# Side-chain chemistry at an antibody interface with an AlpA-family regulator

A surface that mixes aromatic rings, charged side chains and exposed backbone poses a chemical problem: a binder must cover the nonpolar parts without leaving polar groups buried and unpaired. Here the surface belongs to an AlpA-family transcriptional regulator from Sutterellaceae, and the binder is an antibody Fv.

Target sequence: MLKEKMMSNERISGVQAVRLIPAKTVARILNINVRTVWKFMQNKPNFPQPLKRFPRYTRWNEADILNWRDTPQI

Starting design: VH: QVQLVQSGAEVKKPGSSVKVSCKASGYTITDHSLHWVRQAPGQGLEWIGYIEALVGRTEYNQKFKDKATITADESTNTAYMELSSLRSEDTAVYYCARGFSVLAYWGQGTLVTVSS VL: DIQMTQSPSTLSASVGDRVTITCSASSSISSVHWYQQKPGKAPKLLIYTTSKLQSGVPARFSGSGSGTEFTLTISSLQPDDFATYYCHQGRYGPSTFGQGTKVEVK

Predicted complex (target, then binder):
Amino acid sequence: MLKEKMMSNERISGVQAVRLIPAKTVARILNINVRTVWKFMQNKPNFPQPLKRFPRYTRWNEADILNWRDTPQI
Amino acid sequence: QVQLVQSGAEVKKPGSSVKVSCKASGYTITDHSLHWVRQAPGQGLEWIGYIEALVGRTEYNQKFKDKATITADESTNTAYMELSSLRSEDTAVYYCARGFSVLAYWGQGTLVTVSS
Amino acid sequence: DIQMTQSPSTLSASVGDRVTITCSASSSISSVHWYQQKPGKAPKLLIYTTSKLQSGVPARFSGSGSGTEFTLTISSLQPDDFATYYCHQGRYGPSTFGQGTKVEVK
């Protein structure tokens, strides 16, 4: 919740940092319902998969989601 | 293969309404966002709004908020746009297009002519 | 809202010419997309995310830019390239298009 605002601080550093985002943020970026995010994760070919280093939490690389949004999808 | 096929041209009188359809094939409309774009004669492209069809979530260009209503029917894989209270300046070709940010697939366009 | 302004509005050119079309955004954006449109036809995606060539688009088309300034370049104009070109941003607020650039026979 409050920790997710650290994203803006990392932008100032000038070094590209991996920003990890929850499903609600993925939904907001794609302008879809969060239920659709889970459907895409499970069923949509080439949808970015969450990182596996957090087994109790589901997180995506924000850059992957932004790139997927801006790429023509089959 | 992905196709968007729109309904045919319409000639309407001022004050009436029109409903344009966009039938998708080669994919399920709940898997992508679908947009409507208009082009008045001799003019450029103007974004109207979009629908995310799984839950019917829409967003509109403020200019068209009270003019256009975008819907979808998952059972027929078809999106619709209704234009209300038609005026002569609503004369345009209306396109549906698929994408989240970039619009890679377009319908063929539907000419709506509003004249007395 | 992001306004997209193309320059020039009309461009007269001959086959073989290098053609450059510019697109200026009213504030900084990450990328633009470029479309080609011929009379009576729907727009066709050429370039996405500023510089990436859509499948089936000839290599003479290229795109570049960042911030507020973006360009579409046709390295050697062909007869099939006489058309109207639009830049587009779909990420920041309402989706917006440039007003178009018509490339016509000199």

All structures and binding changes are computed predictions, not measurements. Numbering is sequential along each chain. Binder residues are marked VH or VL, and unmarked residues belong to the target. The starting design serves as the first lead.

## Round 1

The mutation is VL arginine 91 to serine, in CDR-L3. The arginine lies against target Leu66 and Arg69, and its backbone hydrogen-bonds to Arg69. Following this mutation, predicted binding is enhanced, and the variant becomes the current lead. The serine hydrogen-bonds to Arg69 and Asp70. A small hydroxyl probably suits this charged pair better than another positive charge beside Arg69.

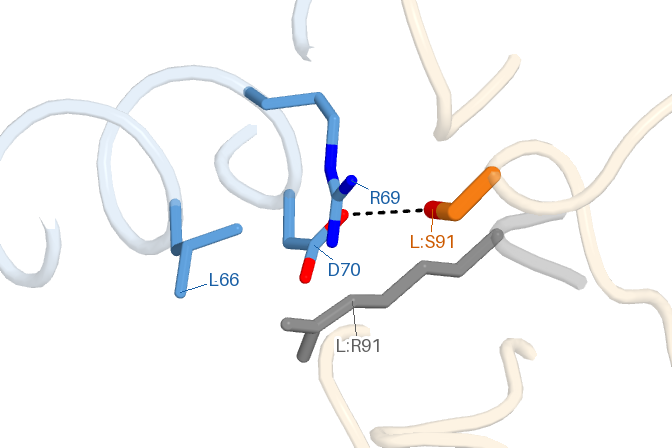
VL arginine 91 to serine beside Leu66, Arg69 and Asp70, with the old side chain gray, the new one orange and target residues blue. The close-ups each come from a single predicted structure, whose polar contacts are dashed; the discussion ignores those that don't recur across predictions.

## Round 2

VH tyrosine 50 to glutamate and VH phenylalanine 100 to serine accompany VL threonine 49 to isoleucine and VL lysine 52 to isoleucine. The phenylalanine contacts Ile32, Phe40, Trp68 and Gln73. The tyrosine, threonine and lysine hydrogen-bond to the Asn31 backbone, the Asp70 backbone and Asn67, respectively.

The variant's affinity is estimated to be far lower than that of the current lead. It cannot be placed reliably on the target, so lost aromatic packing and hydrogen bonds are only plausible causes.

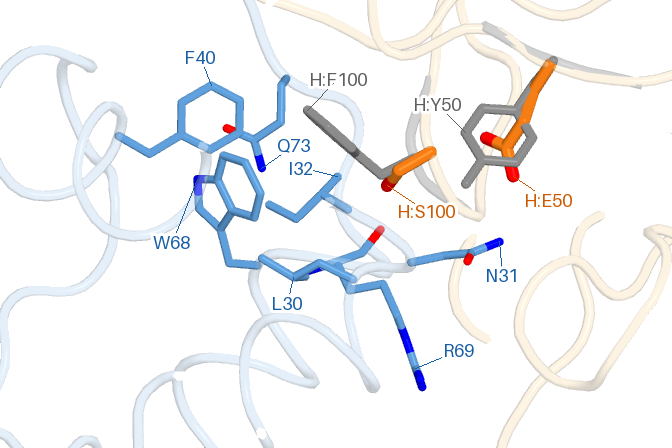
VH phenylalanine 100 to serine and VH tyrosine 50 to glutamate, overlaid on the earlier pose near Asn31, Phe40 and Trp68.

## Round 3

VH alanine 104 to methionine is paired with VL tyrosine 48 to histidine. Both original residues touch Pro72, and the framework tyrosine also meets Thr71. Variant and current lead are predicted to bind about equally, so the lead is kept.

The methionine reaches Pro72 and Ile74, while the histidine touches Pro72 and hydrogen-bonds to the Asp70 backbone. Losses elsewhere, including the backbone bond between VH Ser101 and Arg69, may cancel these gains.

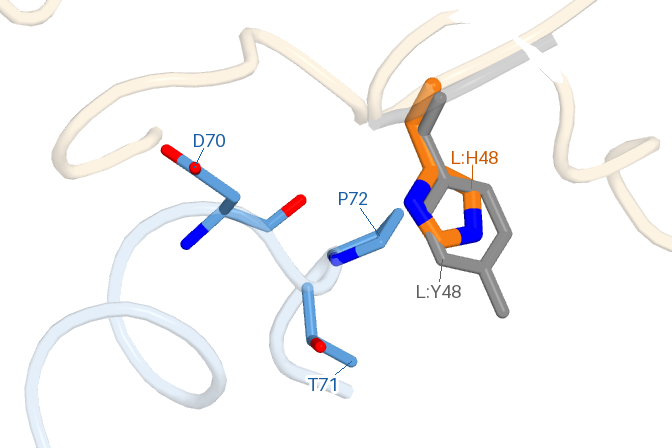
VL tyrosine 48 to histidine beside Asp70, Thr71 and Pro72.

## Round 4

VL serine 91 to tryptophan replaces the residue bonded to Arg69 and Asp70. With this mutation, modelled binding is reduced, and serine stays. The indole rests on Ile29 and Arg69, but the serine's hydrogen bonds disappear, as does the contact of VH Phe100 with Gln73. Extra packing seems a poor exchange for polar pairing here.

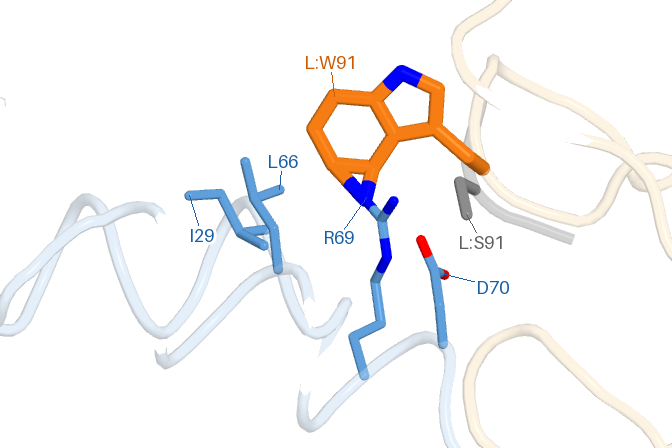
VL serine 91 to tryptophan near Ile29, Arg69 and Asp70.

## Round 5

This round combines VH glutamate 52 to leucine, VL serine 30 to proline, VL threonine 49 to glycine and VL serine 91 to glycine. The glutamate lies against Ile32, Asn33 and Thr36, hydrogen-bonding to Thr36 and the Asn33 backbone. VL Ser30 grazes Arg69 and Asp70, the segment to which VL Thr49 and VL Ser91 bond.

Estimated affinity is lower than that of the current lead. No dependable pose emerges. The removal of polar partners may be responsible, but no mutation can be singled out.

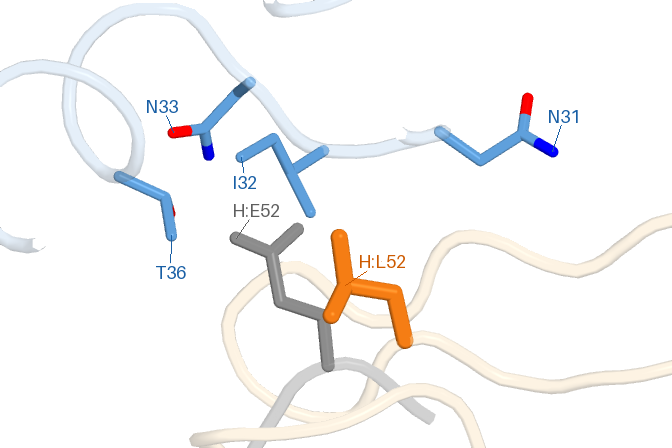
VH glutamate 52 to leucine, with Ile32, Asn33 and Thr36.

## Round 6

VH tyrosine 50 to tryptophan and VH arginine 98 to tyrosine replace partners of the Asn31 and Gln73 backbones, respectively. VL serine 30 to leucine alters a marginal contact with Arg69 and Asp70, and VL tyrosine 48 to tryptophan enlarges the ring against Thr71 and Pro72.

Compared with the current lead, the variant is predicted to bind far more weakly. Its placement is uncertain, though the added bulk could crowd the interface.

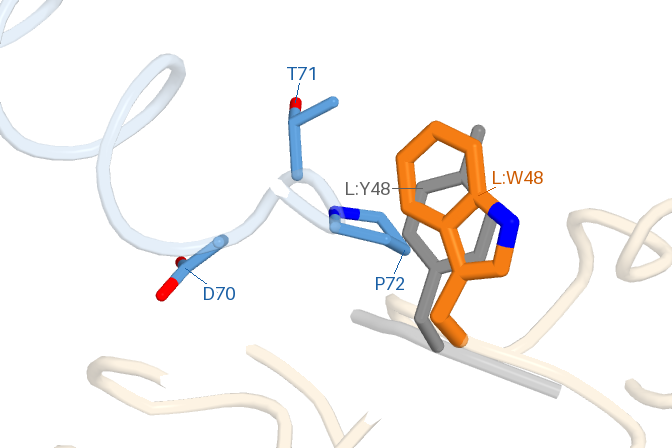
VL tyrosine 48 to tryptophan, with Asp70, Thr71 and Pro72.

## Round 7

VH glutamate 52 to phenylalanine changes only the CDR-H2 residue bonded to Asn33 and Thr36. Following this mutation, computed binding is sharply reduced. The new contacts are unresolved, but a bulky ring cannot reproduce a carboxylate's hydrogen bonds. A need for polarity would also fit the leucine-containing variant of round 5.

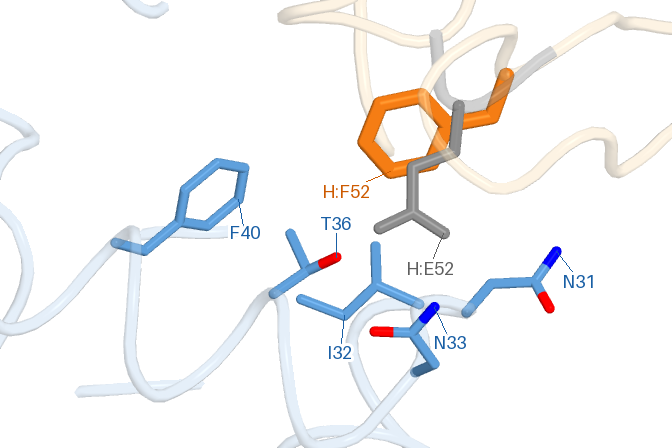
VH glutamate 52 to phenylalanine, with Asn33, Thr36 and Phe40.

## Round 8

VL threonine 49 to proline replaces a CDR-L2 partner of the Asp70 backbone. The variant's affinity is estimated to be far below the current lead's, and its binding geometry is unclear. Proline has neither a hydroxyl nor an amide hydrogen, so it probably forfeits the bond and may also distort the loop.

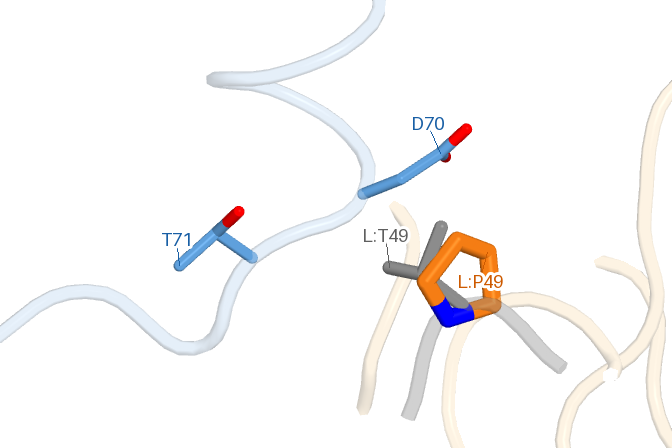
VL threonine 49 to proline, with Asp70 and Thr71.

## Round 9

The mutations, all in VH, are threonine 30 to methionine, aspartate 31 to glutamine, arginine 57 to glutamine and serine 101 to asparagine. The threonine skims Phe40, the aspartate's backbone bonds to Lys44, and the arginine bonds to the Asn31 backbone. The serine hydrogen-bonds to Asp70 and pairs backbone to backbone with Arg69.

The variant is predicted to bind more tightly than the current lead and replaces it.

VH Gln31 keeps the Lys44 bond and adds packing against Pro45, while VH Asn101 touches Arg69 and bonds to Asp70. VH Met30 and VH Gln57 make little contact. Elsewhere, VH Glu52 forms a salt bridge with Lys44 and, like VH Leu54, gains contact with Phe40. VH Tyr50 leaves Asn31, and VH His32 loses its Lys44 bond. This shift toward Phe40 and Lys44 may explain the gain, which cannot be assigned to any one mutation.

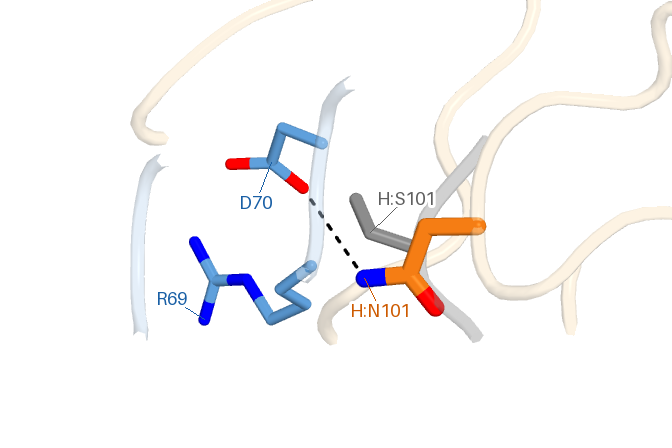
VH serine 101 to asparagine beside Arg69 and Asp70.

## Round 10

VH arginine 98 to threonine and VH asparagine 101 to aspartate replace residues bonded to the Gln73 backbone and Asp70, respectively. After these mutations, predicted binding is greatly reduced, with no trustworthy pose. Threonine may be too short to reach Gln73, and aspartate may repel Asp70, but the effects cannot be separated.

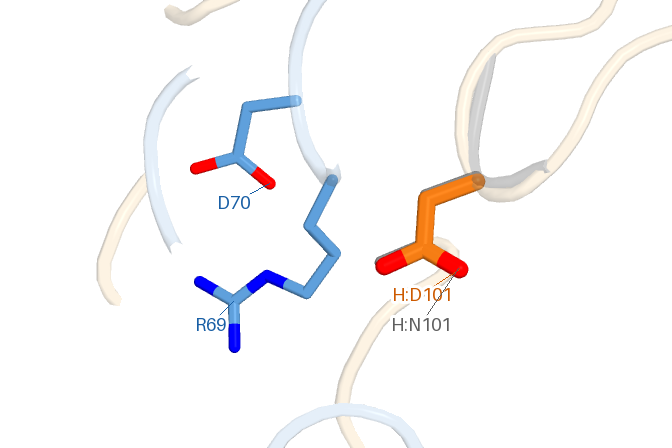
VH asparagine 101 to aspartate, with Arg69 and Asp70.

## Round 11

VH glutamine 57 to isoleucine changes a residue that only brushes Asn31, Asn33 and Thr36. Affinity is estimated to be lower than that of the current lead. The isoleucine settles against Thr36 and VH Ala104 gains contact with Pro72, but VH Asn101 loses its Asp70 bond. Local packing may come at the expense of fit elsewhere.

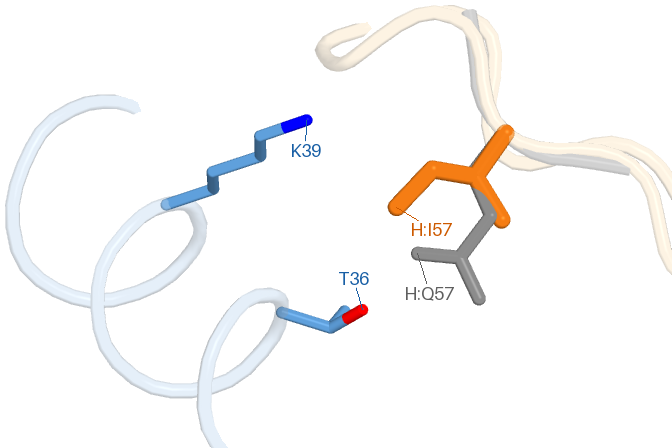
VH glutamine 57 to isoleucine near Thr36 and Lys39, with the old binder overlaid on the new pose.

## Round 12

VH asparagine 101 to serine, a reversion, accompanies VL glutamine 54 to tyrosine. The asparagine touches Arg69 and bonds to Asp70, while the glutamine scarcely reaches Pro72. Against the current lead, the variant is expected to bind more tightly, and both mutations are carried forward.

The tyrosine lies against Pro72. VH Ser101 contacts Arg69 and bonds to its backbone, and VL Ser91 gains packing on Arg69. Aromatic rings pair well with proline, which may contribute, although neither mutation is tested alone.

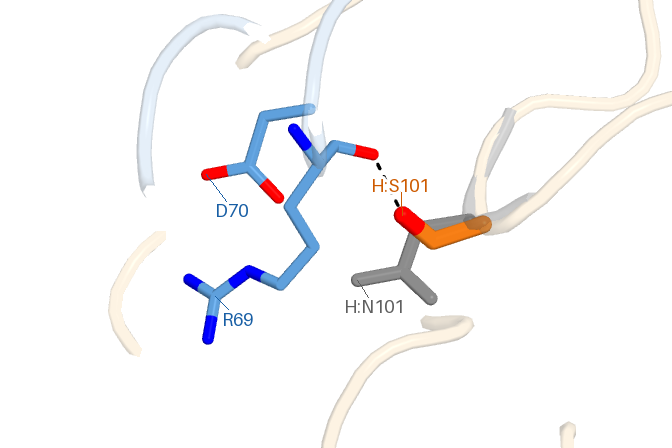
VH asparagine 101 to serine beside Arg69 and Asp70.

## Round 13

VH histidine 32 to tyrosine and VH leucine 54 to serine join VL lysine 52 to glutamate and VL serine 91 to glycine. The histidine touches Gln73, and the leucine covers Lys39, Phe40 and Asn43. The lysine grazes Asn67, and VL Ser91 bonds to Arg69 and Asp70.

Following these mutations, modelled binding is much reduced. VH Tyr32 adds contact with Pro45, but VH Ser54 and VL Glu52 have no stable partners, and VL Gly91 offers only a backbone bond to Arg69. New contacts with Asp70 elsewhere apparently fail to offset the missing leucine packing and serine hydroxyl.

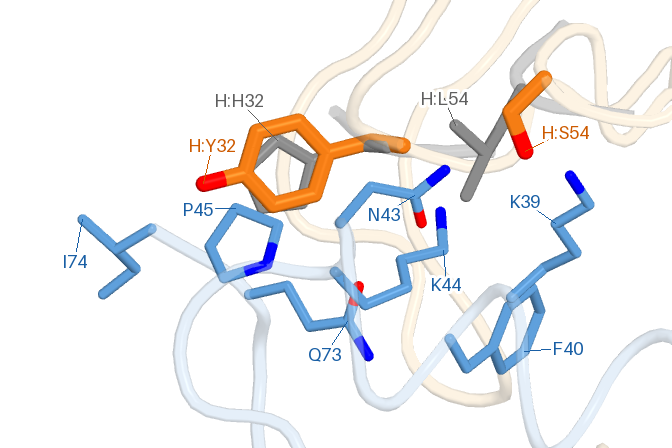
VH histidine 32 to tyrosine and VH leucine 54 to serine near Lys39, Phe40, Pro45 and Gln73.

## Round 14

VH phenylalanine 100 to alanine removes the CDR-H3 ring lying among Leu30, Phe40, Trp68 and Arg69. The variant's estimated affinity is far lower than the current lead's. Alanine reaches only Arg69. Although hydrogen bonds to Gln73 and Asn31 appear elsewhere, they seem unable to substitute for filling this hydrophobic patch.

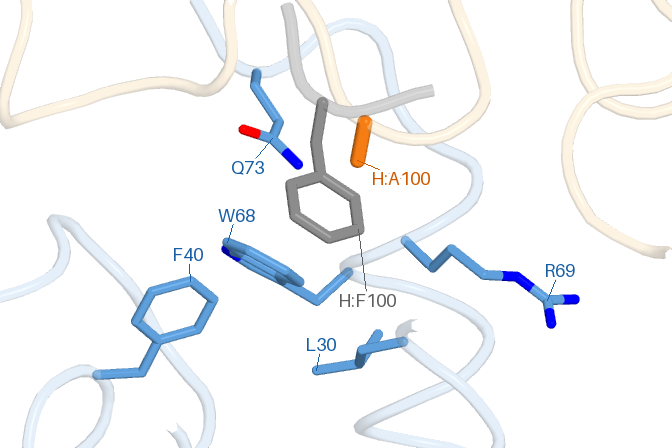
VH phenylalanine 100 to alanine among Leu30, Phe40, Trp68 and Arg69.

## Round 15

The mutations are VH serine 33 to aspartate, VH arginine 98 to glutamine, VL serine 30 to phenylalanine and VL serine 91 to threonine. VH Ser33 lightly touches Lys44, and the arginine bonds to the Gln73 backbone. Both VL serines bond to Arg69, and VL Ser91 also to Asp70.

Relative to the current lead, the variant is predicted to bind far more weakly. Crowding around Arg69 or loss of the Gln73 bond is possible, but without a reliable structure the cause remains open.

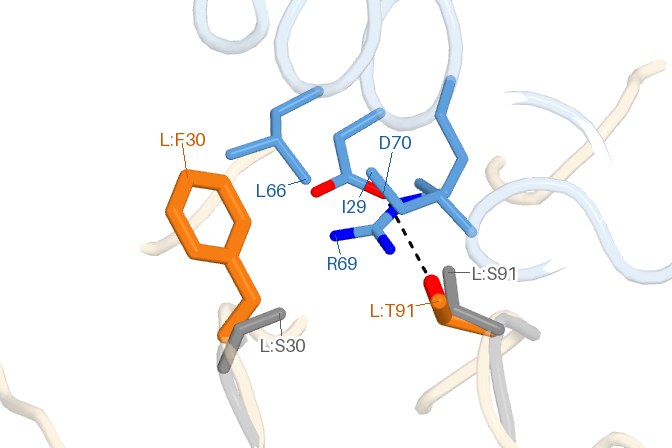
VL serine 91 to threonine and VL serine 30 to phenylalanine, with Arg69 and Asp70.

## The final design

The best design is the lead from round 12: VH: QVQLVQSGAEVKKPGSSVKVSCKASGYTIMQHSLHWVRQAPGQGLEWIGYIEALVGQTEYNQKFKDKATITADESTNTAYMELSSLRSEDTAVYYCARGFSVLAYWGQGTLVTVSS VL: DIQMTQSPSTLSASVGDRVTITCSASSSISSVHWYQQKPGKAPKLLIYTTSKLYSGVPARFSGSGSGTEFTLTISSLQPDDFATYYCHQGSYGPSTFGQGTKVEVK

It differs from the start by VH Met30, VH Gln31, VH Gln57, VL Tyr54 and VL Ser91. Its predicted binding is far better, and its interface is modelled with moderate confidence.

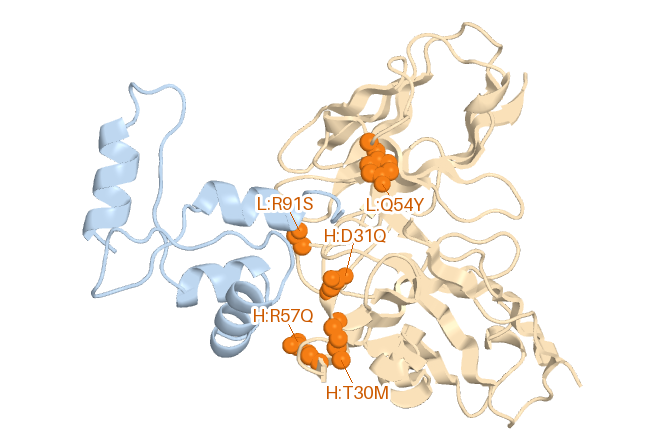
The final complex, with the target pale blue, the binder pale orange and side chains that differ from the start as orange spheres.

## What the target wants from a binder

The predictions favor a large hydrophobic side chain, here phenylalanine, at VH 100 against Leu30, Phe40 and Trp68. They also favor well-placed polar groups: glutamate at VH 52 near Lys44, threonine at VL 49 against the Asp70 backbone, and a small serine at VL 91 beside Arg69 and Asp70. Single mutations support each of these, along with glutamine over isoleucine at VH 57.

Combined mutations give weaker support for leucine at VH 54 over Phe40, arginine at VH 98 reaching the Gln73 backbone, and tyrosine at VL 54 against Pro72.

The predictions disfavor shrinking VH Phe100, placing proline at VL 49, and trading the hydrogen bonds of VH Glu52 or VL Ser91 for aromatic bulk.